Side-chain replacements in a minibinder against NADH-ubiquinone oxidoreductase chain C

The target is NADH-ubiquinone oxidoreductase chain C from Dehalococcoides.

Target sequence: MTAVLDYPQLKAALSKELPGIEIQADGSFLLVSPEDMHKVCERLTSLPSIQMDYLTNLTAADYSEYIEIIFHLNSITHNTSATVKTRLTDKKNPKMASVVDIWRGAELQEREIYDLFGVFFENHIGLKRIFLWEGFEGYPLRKDFVNGH

Starting binder: MSEDEKIEKKLLAGKPIESLEEVEKLIEFIESLGFNSDNLDQQLIFGLKNVRNLYLMKKRVKDEEDKKLVDEDLEEAKEFFHKVSDLIEKRNQ

Modelled complex:
């Protein structure tokens, strides 16, 4: 039986490797700032004791104060999973670094989030709408979306 | 064998996922069992949800190059599901 992941232990392992990066552990997820998220994701994959080698799902949720980006990560080697979140507080220009260089599976999911929420993923070499046409105005899963006026 | 054990063994046997309808039935079934607290069961349900999302994306994508990318990701998601299903099968042996 695979043990439930202990987020305080995961935080401690990451913090040892990433001094100066704030990582918050809430019993069901890690919270990391957008500017530190790419470096944390690199260590989540590269540290032998962690090895989050598969991105199962990348999603977003629009809240009043921020857009939350949610990473569901898995390690086949260790039979572990983790939820890692970041919060984009600049809802006028929500952005973060792409993680496609870490998990190829993020490519289409980042495009989906861009298309529907308007989050810009820096360094994504193919970032464009995937469902809506290029001339569509707005982002339909944002709470402030106004359909056609 | 109980009905719950029959359903669990079916999922663990890694039965091929061949349609959106099939993956939706599997998700509904797993969620009805209440196994979400075990980390391996969470990997299974998230893996199935990823497969479902890729089928849904495939239905909506217009560009042929994008359809090819979705198909590649869909195959990888199915491979992940089968790896987790194999691990669950071994857990129960």
């Amino acid at each position: 039986m695979t043990a439930v992941l202990d987020y305080p232990q995961l935080k401690a392992a990451l913090s040892k490797e990433l001094p100066g990066i704030e990582i918050q552990a809430d019993g069901s997820f890690l919270l990391v700032s957008p500017e530190d998220m790419h470096k944390v994701c690199e260590r989540l994959t590269s540290l032998p004791s962690i090895q989050m080698d598969y991105l199962t799902n990348l999603t977003a949720a629009d809240y009043s104060e921020y857009i939350e980006i949610i990473f569901h990560l898995n390690s086949i080697t260790h039979n572990t999973s983790a939820t890692v979140k970041t919060r984009l507080t600049d809802k006028k220009n929500p952005k973060m670094a792409s993680v496609v260089d870490i998990w190829r599976g993020a490519e289409l999911q980042e495009r989906e989030i861009y298309d529907l929420f308007g989050v810009f993923f820096e360094n994504h070499i193919g970032l464009k709408r995937i469902f809506l046409w290029e001339g569509f105005e707005g982002y339909p899963l944002r709470k402030d979306f106004v359909n056609g006026h | 064998m109980s009905e719950d054990e029959k359903i669990e063994k079916k999922l663990l046997a890694g039965k091929p996922i061949e349609s959106l309808e099939e993956v939706e039935k599997l998700i509904e079934f797993i969620e009805s069992l209440g196994f979400n607290s075990d980390n391996l069961d969470q990997q299974l349900i998230f893996g199935l949800k990823n497969v479902r999302n890729l089928y849904l994306m495939k239905k909506r994508v217009k560009d042929e190059e994008d359809k090819k990318l979705v198909d590649e990701d869909l195959e990888e998601a199915k491979e992940f599901f089968h790896k987790v299903s194999d691990l669950i099968e071994k857990r129960n042996q």

All structures and binding effects here are computed predictions, not laboratory measurements.

The first design makes Q43->N + N50->E in binder helix 3. Q43 lies against target N74 and hydrogen-bonds to the T80 backbone; N50 bonds to target Y54 and the T56 backbone. The prediction classes the pair as affinity-enhancing, making this the current lead. N43 now hydrogen-bonds to target N74, N79 and, through its backbone, T2, while E50 keeps the Y54 bond and also rests against that residue. The shorter amide and longer acid may fit this polar surface better, though their contributions cannot be separated.

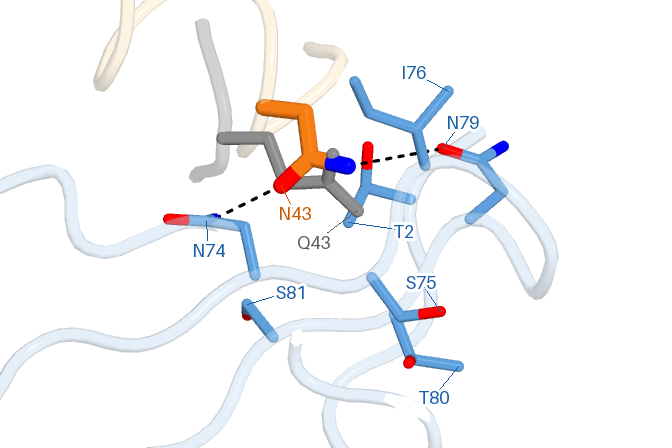
Q43->N among target T2, N74, N79 and T80, with the old side chain gray, the new orange and target residues blue. Each close-up shows one of several predicted models, with close polar atoms joined by dashes; only those that persist from model to model count as bonds in the text.

Next comes R60->Y + R91->W, where the arginines lean on target F131 and M1, respectively. According to the prediction, the binder holds the target less well, so the lead stands. Both rings only graze the target, and binder E50 loses its bond to target Y54. Flexible arginines probably reach surfaces that rigid rings cannot.

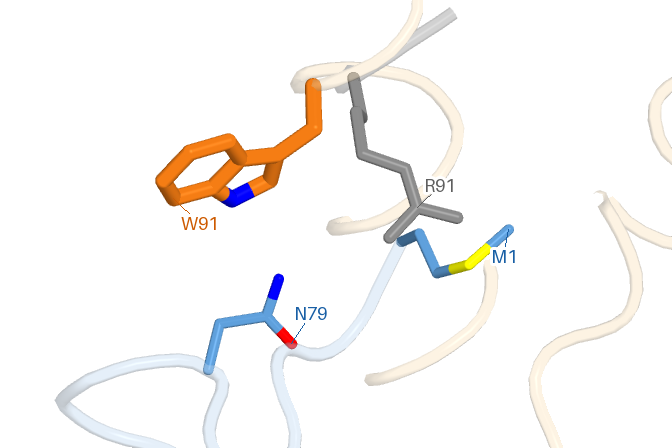
R91->W near target M1 and N79, with the old binder laid onto the new pose.

In F46->I + F80->Y, F46 starts against target T56 and S81, and F80, in helix 4, against target Y54, T56, N74 and I76. The predicted label is affinity-reducing, and neither is kept. I46 retains only T56, while Y80 gives up T56 and hydrogen-bonds to N74. That bond may not repay the lost packing.

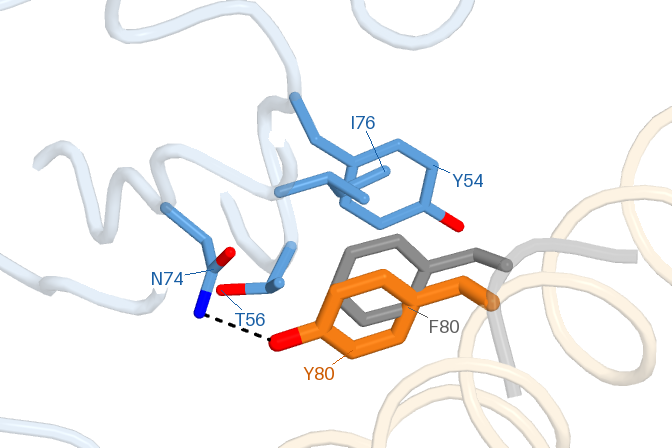
F80->Y beside target Y54, T56, N74 and I76.

L40->R + F46->L + L69->F changes L40, which has no steady partner, F46, on target T56 and S81, and L69, on target L108. Modelled binding comes out weaker than for the current lead. R40 only brushes target M1, L46 hardly reaches T56, and F69 stays on L108. Thinner contact at 46 is one plausible cause.

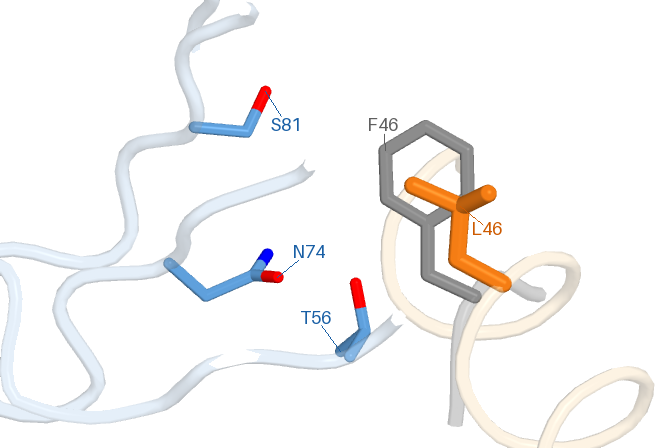
F46->L beside target T56, N74 and S81.

V70->Y + D73->E alters helix 4, where V70 rests on target L108 and D73 skims target R104, G105 and L108. The computed verdict is destabilizing for binding. E73 meets L108, and Y70 adds target I130 and a hydrogen bond to E112, but binder M57 loses L108. The bulky tyrosine may crowd its neighbour away.

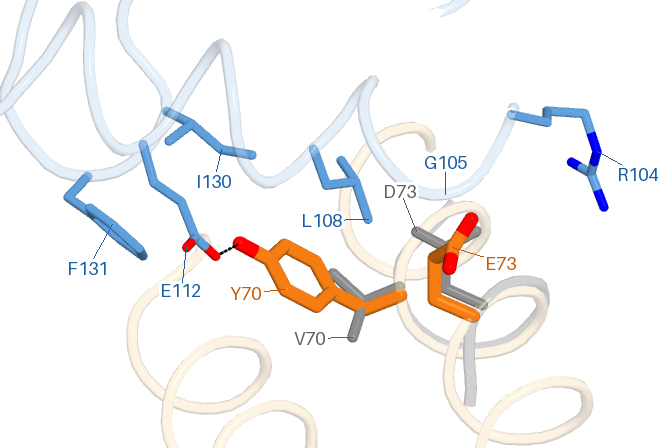
V70->Y + D73->E facing target R104, L108, E112 and I130.

E50->Q + L69->P replaces the glutamate bonded to target Y54 and the leucine on target L108. The prediction classes this as strongly affinity-reducing. No reliable bound arrangement emerges, so contacts cannot explain it. Proline lacks a backbone amide hydrogen and may disrupt helix 4, although Q50 could contribute.

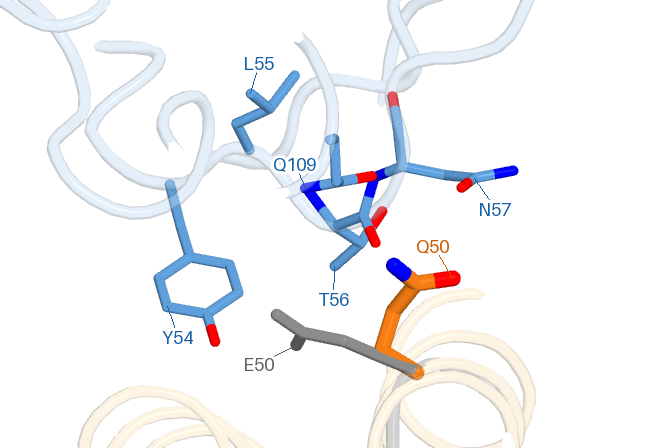
E50->Q near target Y54 and T56, with the variant laid onto the earlier pose.

In N39->P + D73->H + L87->K, N39 has no steady partner in the lead, D73 skims target R104, G105 and L108, and L87 grazes target I76. The prediction has this binder holding the target better, and it becomes the current lead. P39 meets target V4; H73 lies against target R104 and L108 and hydrogen-bonds to E107; K87 bonds to target N79 and the I76 backbone. Binder E72 also gains a salt bridge to target R104. Engaging underused positions probably helps, though no single replacement can claim the gain.

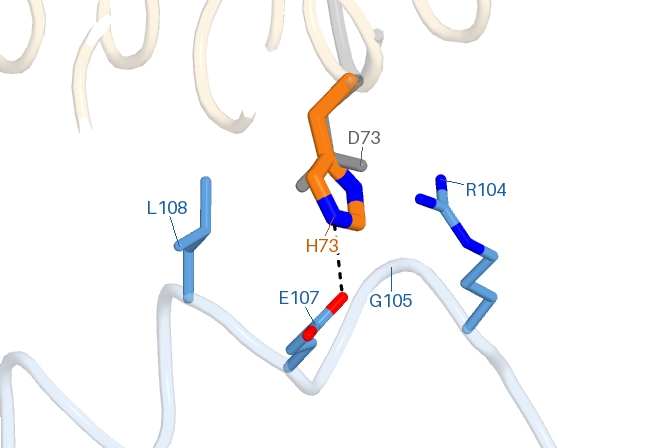
D73->H beside target R104, G105, E107 and L108.

F46->K + E50->N + D66->N involves the ring on target T56 and S81, the acid on target Y54, and the aspartate salt-bridged to target R111. It is annotated as affinity-reducing in the prediction, and dropped. K46 hydrogen-bonds to S81, N50 keeps the Y54 bond without the packing, and N66 holds R111 by a hydrogen bond alone. Losing the charge pair is a likely cost.

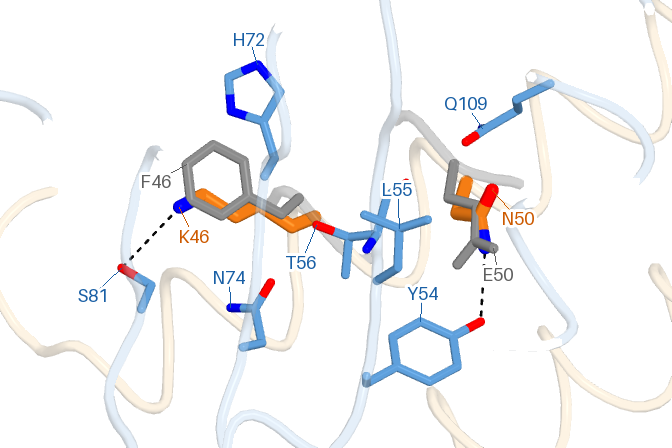
E50->N + F46->K facing target Y54, T56 and S81.

Before N43->L + M57->I + F80->A, N43 bonds to target N74 and the T80 backbone, M57 spans target L108, E112 and F131, and F80 covers target Y54, T56, N74 and I76. With these replacements, predicted binding is weaker than the lead's. L43 makes contact without hydrogen bonds, I57 reaches only F131, and A80 only Y54. Lost polar bonds and reduced coverage may both matter.

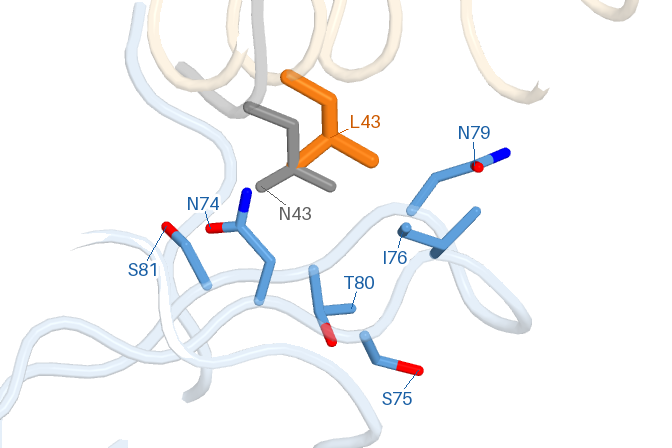
N43->L among target N74, N79 and T80.

D66->N + F80->E changes the partner of target R111 and the ring over target Y54 and I76. The computed verdict is strongly destabilizing for binding. N66 hydrogen-bonds to target R111 and the R129 backbone and touches I130, but E80 finds no lasting contact. A carboxylate probably suits the ring's partly hydrophobic site poorly, compounding the lost salt bridge.

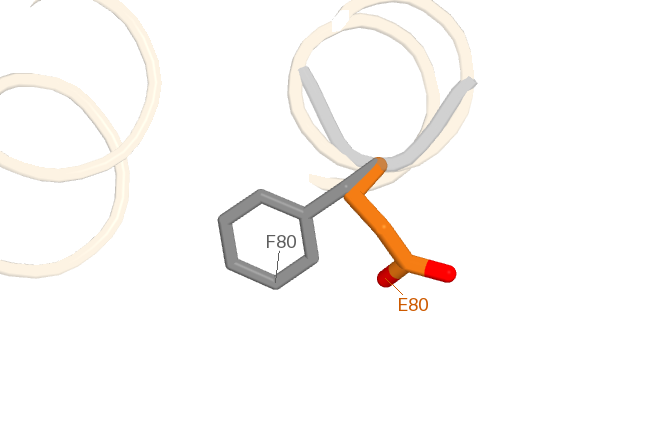
F80->E with the old binder laid onto the new pose and no target residue close enough to draw.

H73->Y + K87->Y replaces the histidine bonded to target E107 and the lysine bonded to target I76 and N79. The predicted class is strongly affinity-reducing. Y73 actually gains contacts, bonding to target R104 as well as E107, whereas Y87 merely rests on N79. The lysine's lost bonds may matter, but the contacts do not fully explain so large a drop.

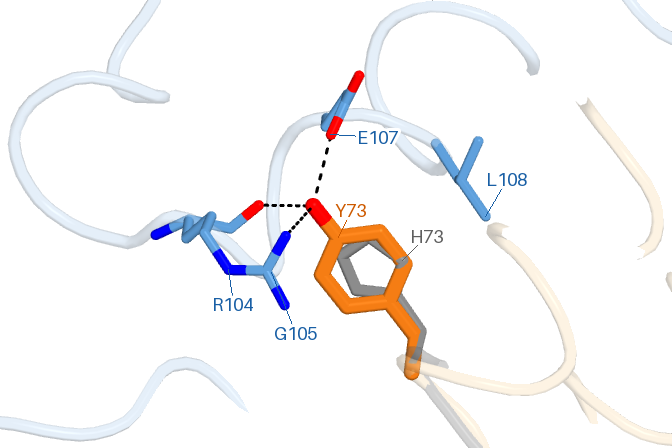
H73->Y beside target R104, G105, E107 and L108.

G47->I + L54->F enlarges helix 3 residues that lightly touch target T56 and L108, respectively. According to the prediction, the binder holds the target far less well. I47 reaches target Y54 and F54 settles on L108, but binder Q42 and F46 lose target S81, and binder N43 loses its bond to target T80. The added bulk may lever the helix off the target's strands.

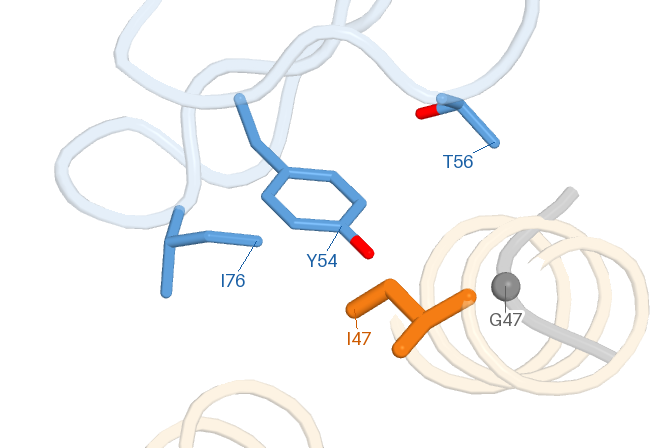
G47->I near target Y54, T56 and I76.

E50->F + D66->K replaces the acids paired with target Y54 and R111. The predicted annotation is strongly affinity-reducing. The binder has no dependable placement, so only general chemistry guides us: lysine would probably repel R111, and phenylalanine cannot keep the side-chain hydrogen bond to Y54.

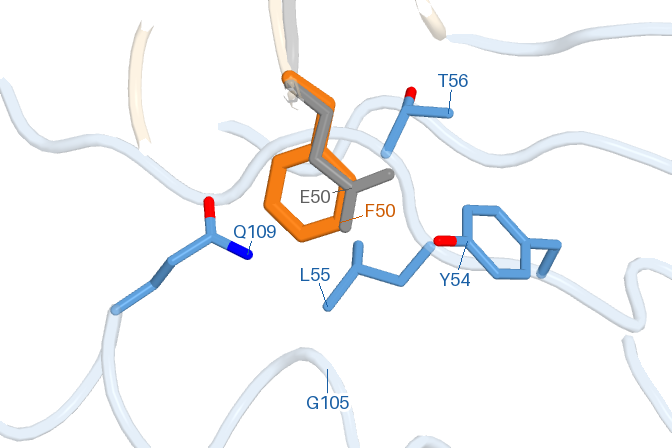
E50->F near target Y54 and T56, with the variant laid onto the earlier pose.

In E8->L + P39->D, E8 in helix 1 has no steady target contact, and P39 sits on target V4. Computed binding comes out weaker than for the current lead. L8 remains unengaged, D39 just brushes target M1, and binder L40 and K87 lose their respective packing and hydrogen bond with target N79. This suggests loosening around the start of helix 3, though an effect of L8 is not excluded.

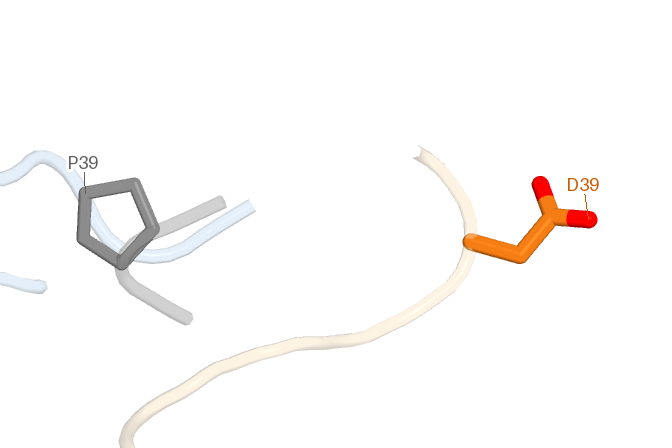
P39->D with the old binder laid onto the new pose and no target residue close enough to draw.

D41->Q + F46->D changes D41, with no steady partner, and F46, on target T56 and S81. The computed verdict is stabilizing for binding, and this becomes the current lead. Q41 stays unengaged, while D46 keeps T56 and hydrogen-bonds to target N74. Isoleucine, leucine and lysine at 46 make no such bond, so it may be the difference, although each comes with other replacements. Removing the charge at 41 may also help accommodate the new acid.

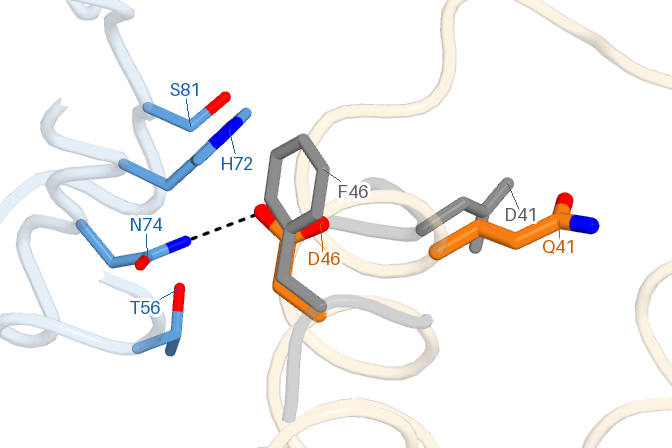
F46->D + D41->Q with target T56, H72, N74 and S81.

That design is the best overall, predicted to bind far better than the start, with a confidently modelled interface. It carries N39->P + D41->Q + Q43->N + F46->D + N50->E + D73->H + L87->K.

Final binder: MSEDEKIEKKLLAGKPIESLEEVEKLIEFIESLGFNSDPLQQNLIDGLKEVRNLYLMKKRVKDEEDKKLVDEHLEEAKEFFHKVSDKIEKRNQ

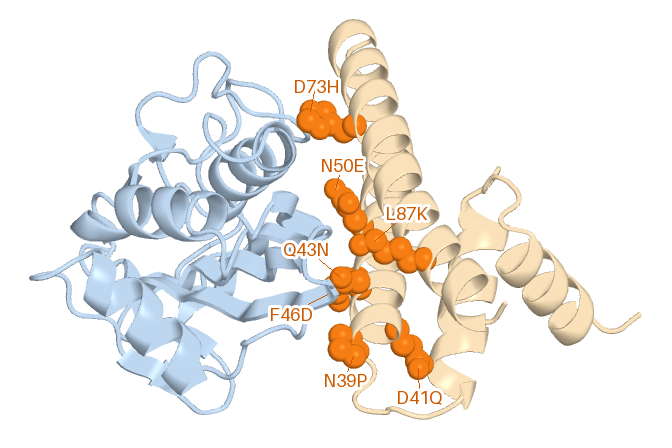
The final complex, with the target pale blue, the binder pale orange and side chains that differ from the start as orange spheres.

Against the target's strands, the predictions favor polar side chains on binder helix 3: N43 and D46 bonding to target N74, and E50 to target Y54. From helix 4 they favor phenylalanine at 80, covering target Y54, T56, N74 and I76, and lysine at 87, reaching target N79 and the I76 backbone. Around target L108, I130 and F131, they favor the binder's aliphatic M57, V61, L69 and V70, with R60 alongside. Bordering that patch, binder D66 pairs with target R111, binder E72 and E76 with target R104, and binder H73 with target E107.

Because the replacements come in groups, individual warnings remain inferences. The predictions argue against proline at 69, extra bulk at 47 and 54, removing the acids at 50 and 66, shrinking or charging 80, and trading the long basic side chains at 60, 87 and 91 for aromatic rings.